# Design review: a nanobody against a bacterial PIN domain-containing protein

Target sequence: MVYLIDTNIIIRFLIGDNDEHLALSSEYFRQIENGEIQAEILSEVLMEAYFVLTKFYKIDEAEVLQDLKAILCLEGVVNRDKAILIETLNIIEHKHIDFVDALICAKCRLQNYKKLSFDKDLDKC

Starting nanobody: QVQLVETGGGLVQPGGSLRLSCTASGFPVELFYMNWVRQAPGKGLEWLSGIRGSGGDTYYADSVKGRFTISRDNAKNTLYLQMNSLQPDDTAVYFCARQFRLLPRGEFDYWGQGTQVTVSS

Backbone model:
Amino acid sequence: MVYLIDTNIIIRFLIGDNDEHLALSSEYFRQIENGEIQAEILSEVLMEAYFVLTKFYKIDEAEVLQDLKAILCLEGVVNRDKAILIETLNIIEHKHIDFVDALICAKCRLQNYKKLSFDKDLDKC
Amino acid sequence: QVQLVETGGGLVQPGGSLRLSCTASGFPVELFYMNWVRQAPGKGLEWLSGIRGSGGDTYYADSVKGRFTISRDNAKNTLYLQMNSLQPDDTAVYFCARQFRLLPRGEFDYWGQGTQVTVSS
């Protein structure tokens, strides 16, 4: 069985501002990492987590990107698009473009898509 | 399976040096904040040093600053602690511990089994 992770599972785990939710999310991530359960993280959930951590919580971008990549790399995270999501985060780190543009770039790089865009930031792919 | 295995402990005379190793499996060390922690006989846990996943920044407790050096070799997925000028009060079990960067300091989600360091004449 493959679970979909809600954004708040990620936020409560990384921020730790609610003891009950931290205990639950920590147990879920332990099970996911050990392969006891399997999970997928939708690109939309990853984007929301990135935005909430960087813009609402004002956490340094490099730290947020490191933690989100660490979560994506857990053994029980079984996204078929895992490599695309990791590449998206790498592109954000190096190119300083927004999440959606980075995701488009990642798919073009890894899956041979071509892009239609007026956005000069996408030329930075 | 996440696993952390410490090696390199042993008996050393005062003033001596040891290098501890922590080999990780099941995750890449460069994506996590990695730490060394020790527990002396009859004492609580003492955080010693940490190394940041991105950028490789290092941090030290005042008690070991200047004597201990944390490092890592990402190709070997291994964390190191170089310990110099060892004294009898450095006698402890030394653990490596993994941390997500955003968690409060001291909240480690995986620990090794530890390696014994004994400093005596």

The site on this PIN domain-containing protein is largely helical. Target residues Phe13, Leu14, Ala70 and Ile71 form a hydrophobic patch, with the acidic Glu33, Glu63 and Asp67 nearby. The starting nanobody covers the patch with Phe100 and Leu102 of CDR3, while Leu31 and Phe32 of CDR1 lie against target Ala70. Binder Arg52 and Arg98 form salt bridges to target Glu63 and Glu33, respectively.

Every structure and every change in binding described here comes from computational prediction, and none is measured. Residues are numbered sequentially along each chain, not by an antibody scheme. Each mutant is built on, and compared with, the best design so far, called the incumbent.

## 1. F100L

With F100L in CDR3, predicted affinity decreases. The Phe100 ring contacts target Phe13, Leu14, Asp67, Ala70 and Ile71, whereas the leucine mutant cannot be placed reliably on the target. Leucine is also hydrophobic, so the patch probably needs the size or flat face of the ring as well. The starting design remains the incumbent.

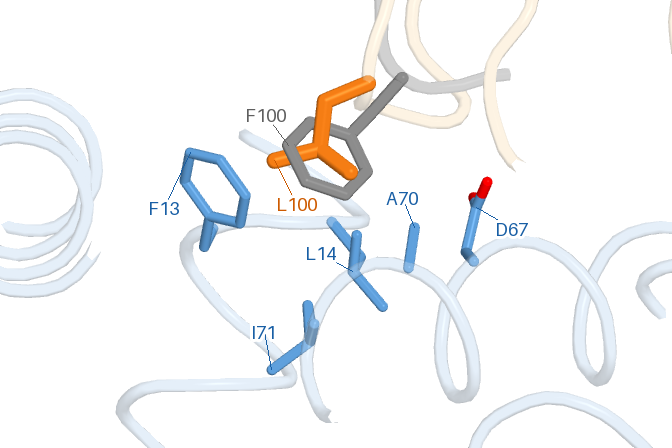
F100L is shown with the old side chain in gray, the new one in orange, and target Phe13, Leu14, Asp67, Ala70 and Ile71 in blue. These views use one predicted model apiece and draw its polar contacts as dashes; the text follows the consensus of the predictions, so the two can differ.

## 2. S54P

The CDR2 mutant S54P is predicted to bind better and becomes the incumbent. Ser54 makes a backbone hydrogen bond to target Gln66, while proline only grazes Gln66 and Glu93. These contacts do not explain the gain. Proline restricts the backbone and may hold the loop in a favorable shape.

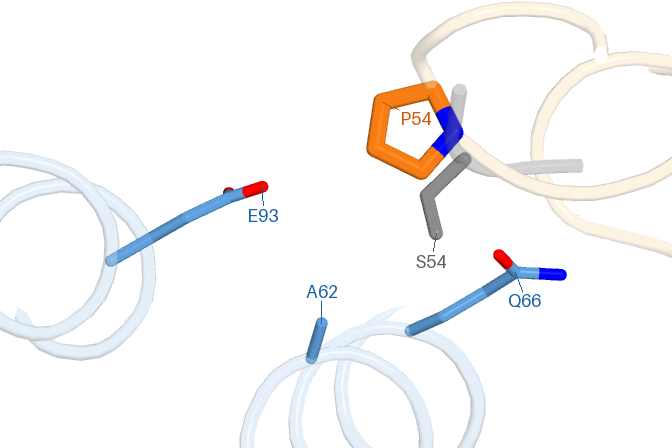
S54P is shown beside target Ala62, Gln66 and Glu93.

## 3. Y110R

The modelled interaction gets weaker with Y110R, at the end of CDR3, and the incumbent stands. Tyr110 lightly brushes target Arg30, Glu33 and Asn34, whereas arginine forms a salt bridge to Glu33 and a hydrogen bond to Asn34. Binder Phe100 also gains contact with target Asp67.

Elsewhere, binder Leu31 leaves target Lys69, Gly53 loses its backbone hydrogen bond to target Gln66, and Arg101 leaves target Phe13. Those losses may outweigh the new charge pair.

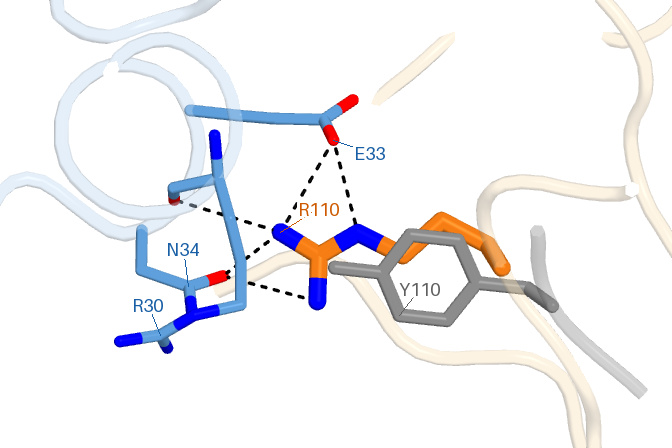
Y110R is shown with target Arg30, Glu33 and Asn34.

## 4. R52W

R52W in CDR2 leaves predicted affinity about the same, so the incumbent is unchanged. The salt bridge from Arg52 to target Glu63 disappears, the tryptophan finds no lasting partner, and binder Arg101 loses contact with target Phe13. The salt bridge from position 52 therefore seems to contribute little overall.

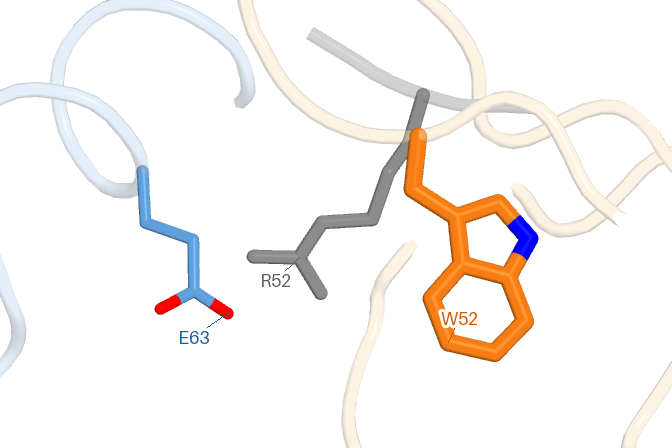
R52W is shown near target Glu63.

## 5. R52W/Y110R

Combining R52W/Y110R makes the modelled interaction stronger, and both mutations are carried forward. In place of the old arginine's salt bridge, Trp52 now lies against target Ala62, Glu63 and Gln66. Arg110 again bonds to target Glu33 and Asn34. Binder Arg101 leaves target Phe13 and gains packing and a salt bridge with Glu63, while Phe100 gains contact with target Asp67. The backbone hydrogen bonds from binder Leu31 and Gly53 to target Gln66 are lost.

Neither mutation helps alone, so the gain belongs to the pair. Together they may favor a slightly different fit, in which Arg101 takes over the pairing with Glu63 and the broad tryptophan ring reaches the helix.

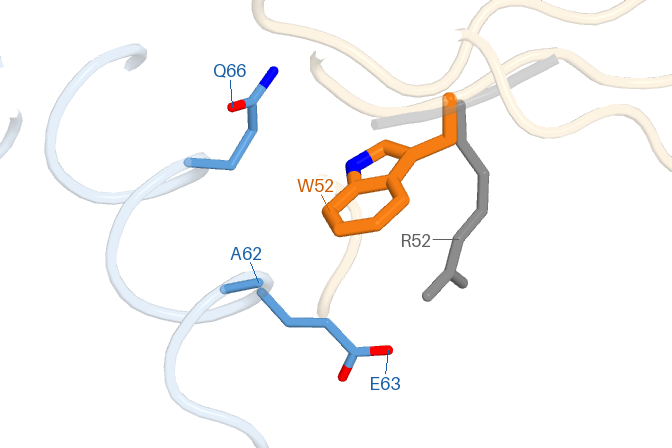
R52W, from the double mutant, is shown with target Ala62, Glu63 and Gln66.

## 6. F32A

Predicted affinity decreases sharply with F32A in CDR1, and the mutation is dropped. Phe32 rests on target Ala70, and with only a methyl group left in its place, no dependable bound arrangement emerges. The ring probably does more than this contact suggests, perhaps by supporting the binder's loops over the hydrophobic patch.

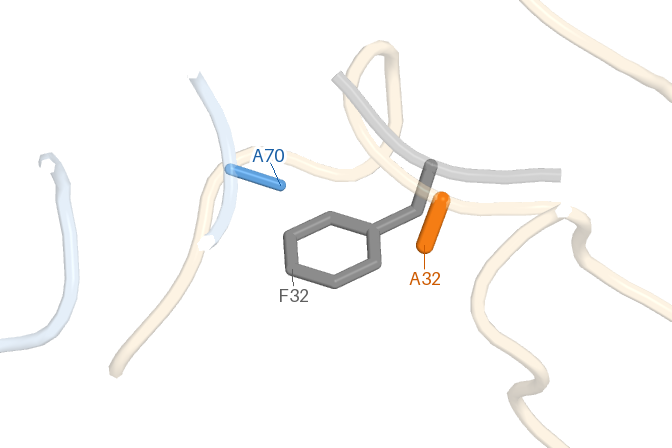
F32A is shown opposite target Ala70.

## 7. P54S

The reversion P54S is predicted to bind worse, so proline stays. Pro54 skims target Gln66 and Glu93, and serine keeps only a faint contact with Gln66. Proline is now preferred in two backgrounds despite its marginal contacts, which fits an effect on the shape of CDR2.

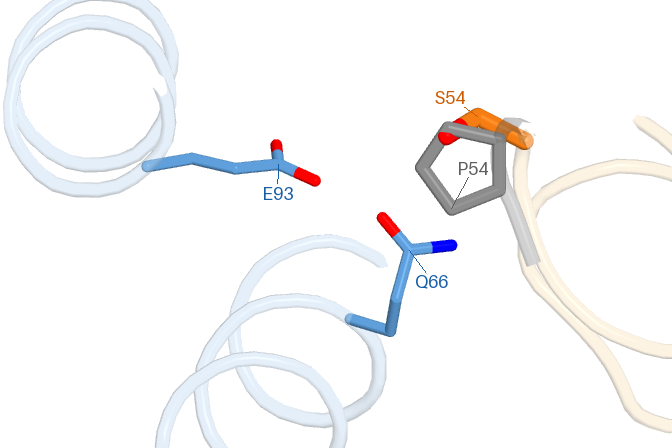
P54S is shown with target Gln66 and Glu93.

## 8. F27L

F27L in CDR1 weakens the modelled interaction and is not kept. Phe27 hardly reaches target Glu33, whereas leucine settles against target Cys73 and Leu74. Binder Leu102 also gains contact with target Leu53, but Leu31 loses target Lys69. The new hydrophobic contacts bring no net benefit, possibly because the phenylalanine helps organize CDR1.

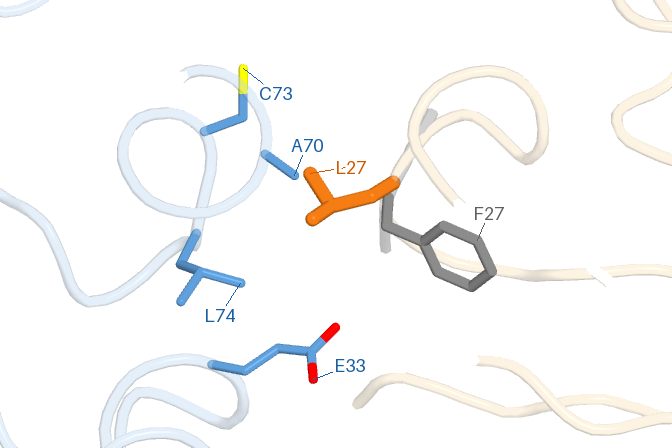
F27L is shown with target Glu33, Ala70, Cys73 and Leu74.

## 9. G26H

With G26H in CDR1, predicted affinity increases, and this mutant becomes the incumbent. Gly26 has no persistent contact with the target. Histidine reaches target Glu75, a loop residue, lying against it and forming a hydrogen bond. Its ring can donate a hydrogen bond to a carboxylate, so the gain plausibly comes from extending the interface to an unused acidic partner.

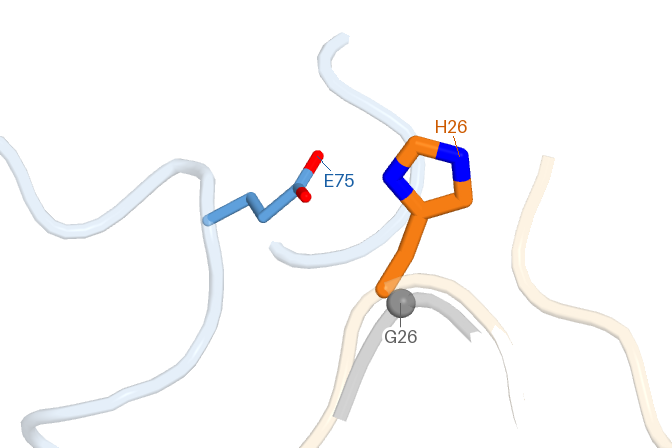
G26H is shown beside target Glu75.

## 10. F32W/F100N

The F32W/F100N mutant is predicted to bind far worse and is set aside. In the incumbent both phenylalanines meet target Ala70, and Phe100 spans the rest of the hydrophobic patch. The mutant's placement is too uncertain to assign contacts. A bulkier ring at 32 could crowd the interface, and a polar amide at 100 would cover the patch poorly, but the two effects cannot be separated.

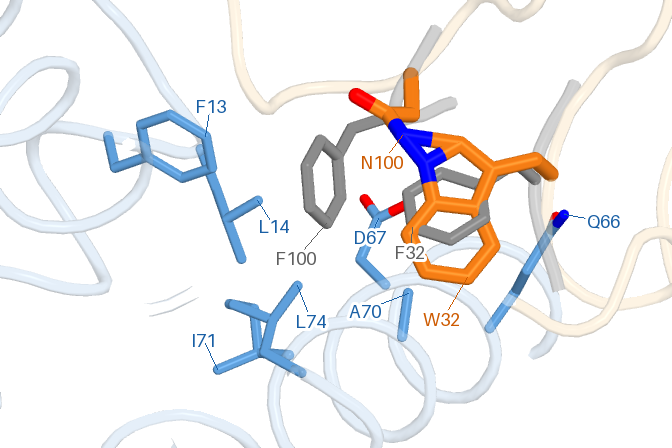
F32W/F100N is shown with target Phe13, Leu14, Gln66, Asp67, Ala70, Ile71 and Leu74.

## 11. F100D

The modelled interaction gets much weaker with F100D, so Phe100 is retained. Its contacts across the hydrophobic patch give way to a complex with no reliable geometry. Aspartate would put a short, negatively charged side chain among nonpolar residues and close to target Asp67, probably adding repulsion to the loss of packing.

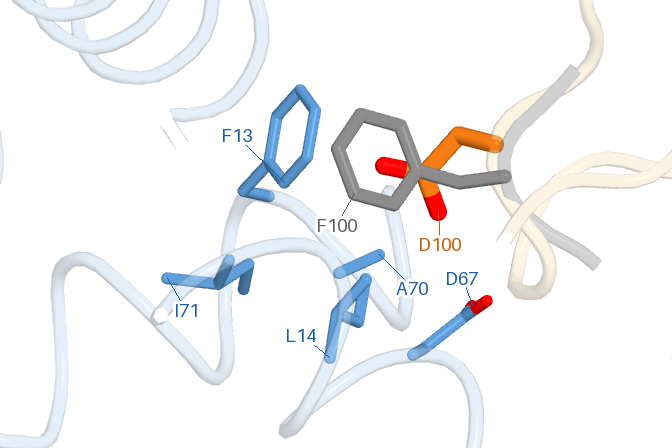
The F100D mutant is laid onto the earlier design's pose, with target Phe13, Leu14, Asp67, Ala70 and Ile71.

## 12. F100K/L102E

F100K/L102E causes a large decrease in predicted affinity, and neither mutation is kept. In the incumbent, Phe100 covers the patch, while Leu102 touches target Leu14, Ile59, Glu63 and Val64 and makes a backbone hydrogen bond to Asp67. The mutant has no well-defined binding mode. Burying charges on this largely nonpolar surface is likely costly, although each mutation's share of the loss is unknown.

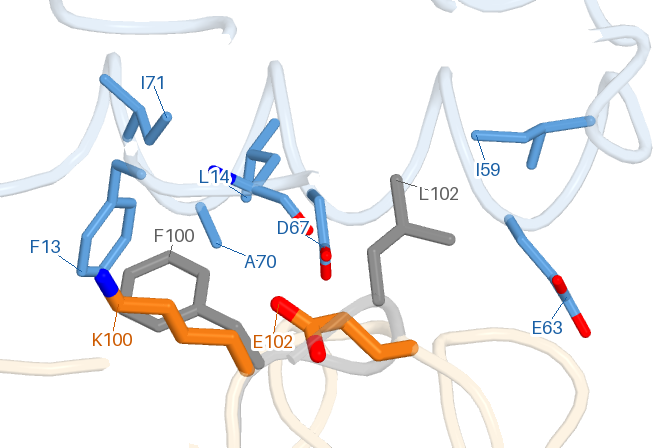
The F100K/L102E mutant is laid onto the earlier design's pose, with target Phe13, Leu14, Ile59, Glu63, Asp67, Ala70 and Ile71.

## 13. L102M

With L102M in CDR3, the nanobody is predicted to bind worse, and leucine stays. Methionine keeps contact with target Glu63 but loses Leu14, Ile59, Val64 and the backbone hydrogen bond to Asp67. Binder Leu103 also leaves target Phe13. Branched leucine appears to fit here better than a flexible, unbranched chain of similar size.

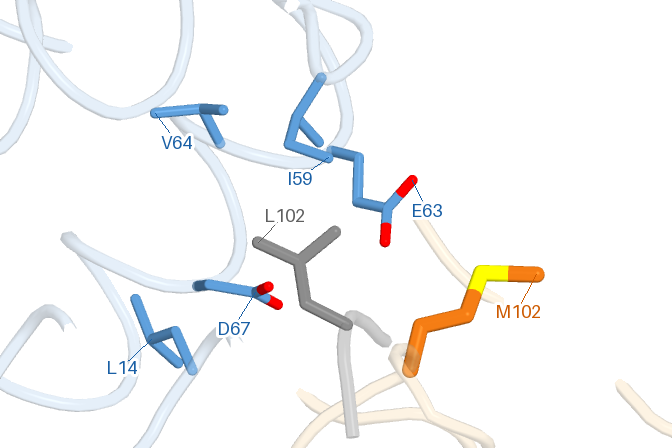
L102M is shown with target Leu14, Ile59, Glu63, Val64 and Asp67.

## 14. F27W/P28A

Predicted affinity decreases with the CDR1 pair F27W/P28A, leaving the incumbent in place. Either ring at 27 only grazes target Glu33, and neither residue at 28 holds a steady contact. The losses are elsewhere: binder Leu31 leaves target Lys69, Leu103 leaves target Phe13, and Arg110 loses its hydrogen bond to target Asn34. A reshaped CDR1 may shift the whole binder, but neither mutation can be singled out.

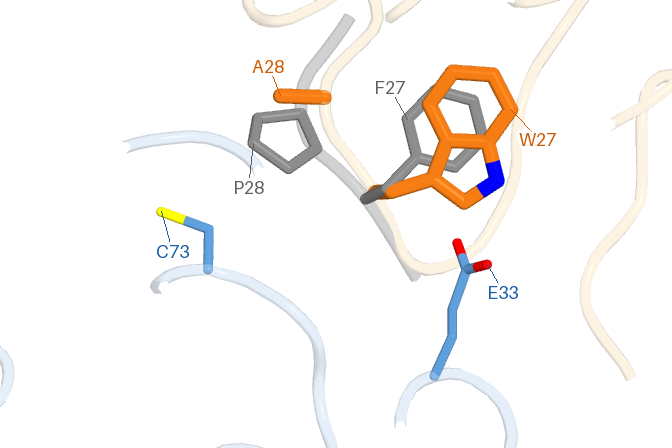
F27W/P28A is shown near target Glu33 and Cys73.

## 15. L103S

L103S in CDR3 makes the modelled interaction stronger and joins the incumbent. Leu103 contacts target Phe13, whereas serine has no stable partner on the target. The neighboring binder residue, Pro104, now settles against target Leu14, Ile15 and Gly16. Removing the bulky leucine probably lets this part of the loop lie closer to the target.

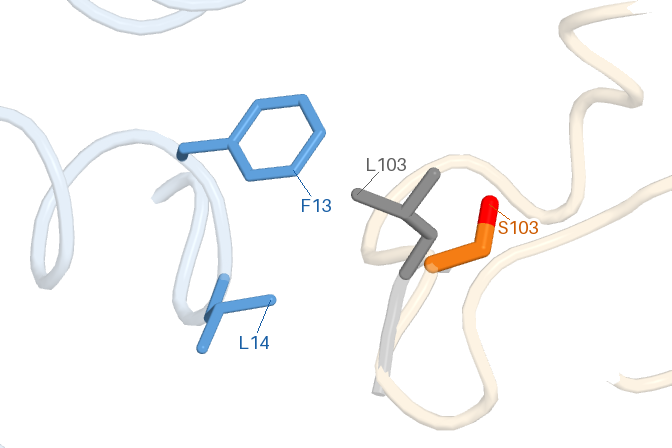
L103S is shown with target Phe13 and Leu14.

## 16. P104A

The CDR3 mutant P104A is predicted to bind worse and is discarded. Pro104 contacts target Leu14, Ile15, Gly16 and Leu22, of which alanine keeps only Ile15 and Gly16. Binder Arg105 also loses its hydrogen bond to the backbone of target Gly16. The proline ring seems both to supply nonpolar surface and to position its neighbor.

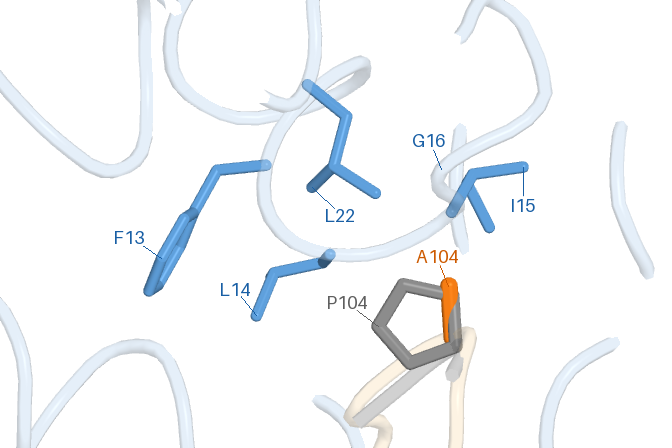
P104A is shown with target Phe13, Leu14, Ile15, Gly16 and Leu22.

## 17. R101Y/P104W

With R101Y/P104W in CDR3, predicted affinity decreases steeply, and the incumbent holds. Tyr101 preserves the arginine's packing against target Glu63 and its backbone hydrogen bond to Asp67, but cannot form the salt bridge to Glu63. Trp104 keeps none of the proline's contacts, perhaps because it is too large for that space. This mutant alone cannot show which loss matters more.

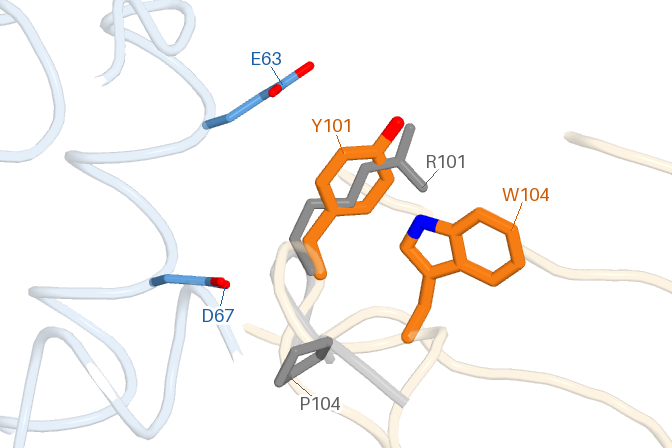
R101Y/P104W is shown with target Glu63 and Asp67, the old binder laid onto the new pose.

## 18. R101Y

R101Y alone makes the modelled interaction weaker, so arginine stays. Tyrosine lies against target Glu63, hydrogen-bonds to it and keeps the backbone bond to Asp67, but the salt bridge is gone. Binder Trp52 also loses target Ala62, and Arg105 loses its bond to target Gly16. A neutral hydrogen bond appears to be an incomplete substitute for the charge pair. The decrease is smaller than with R101Y/P104W, which suggests that Trp104 adds a penalty of its own there.

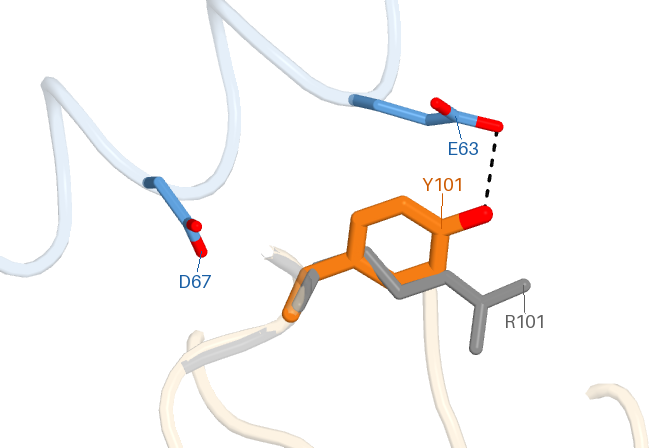
R101Y is shown beside target Glu63 and Asp67.

## The final design

The best design is mutant 15, which carries G26H/R52W/S54P/L103S/Y110R. It is predicted to bind far better than the starting nanobody, and its interface is modelled with confidence.

Final sequence: QVQLVETGGGLVQPGGSLRLSCTASHFPVELFYMNWVRQAPGKGLEWLSGIWGPGGDTYYADSVKGRFTISRDNAKNTLYLQMNSLQPDDTAVYFCARQFRLSPRGEFDRWGQGTQVTVSS

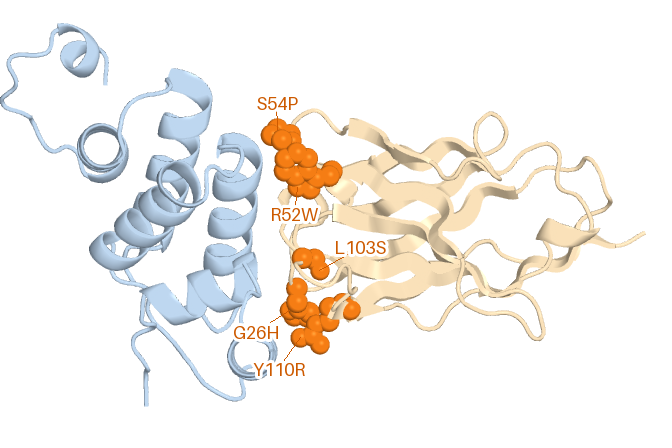
The whole final complex is shown with the target in pale blue, the binder in pale orange, and the side chains that differ from the start as orange spheres.

## What this target wants from a binder

The predictions favor a closely fitted hydrophobic center. Binder Phe100 covers target Phe13, Ala70 and Ile71, Phe32 meets target Ala70, and Leu102 fits against target Leu14 and Ile59. Backbone hydrogen bonds from binder positions 101 and 102 tie CDR3 to target Asp67. With a small serine at 103, Pro104 extends the packing to target Ile15, Gly16 and Leu22.

Around this center, the predictions favor positive charges and hydrogen-bond donors facing the target's acids. Binder Arg101 pairs with target Glu63, Arg98 and Arg110 with Glu33, Arg105 with Asp19, and His26 with Glu75. Arg110 and Trp52 help only when introduced together. Binder Pro54 and Phe27 are also preferred, possibly for the loop shapes they support.

The predictions argue most strongly against cutting Phe32 down to alanine or placing a negative charge at 100, and the double mutants with polar or charged residues in the center also fare very poorly. Both replacements tried for Pro104 are disfavored, as is tyrosine for Arg101. Even the conservative swaps F27L, F100L and L102M lower predicted affinity, so side-chain shape appears to matter alongside hydrophobicity.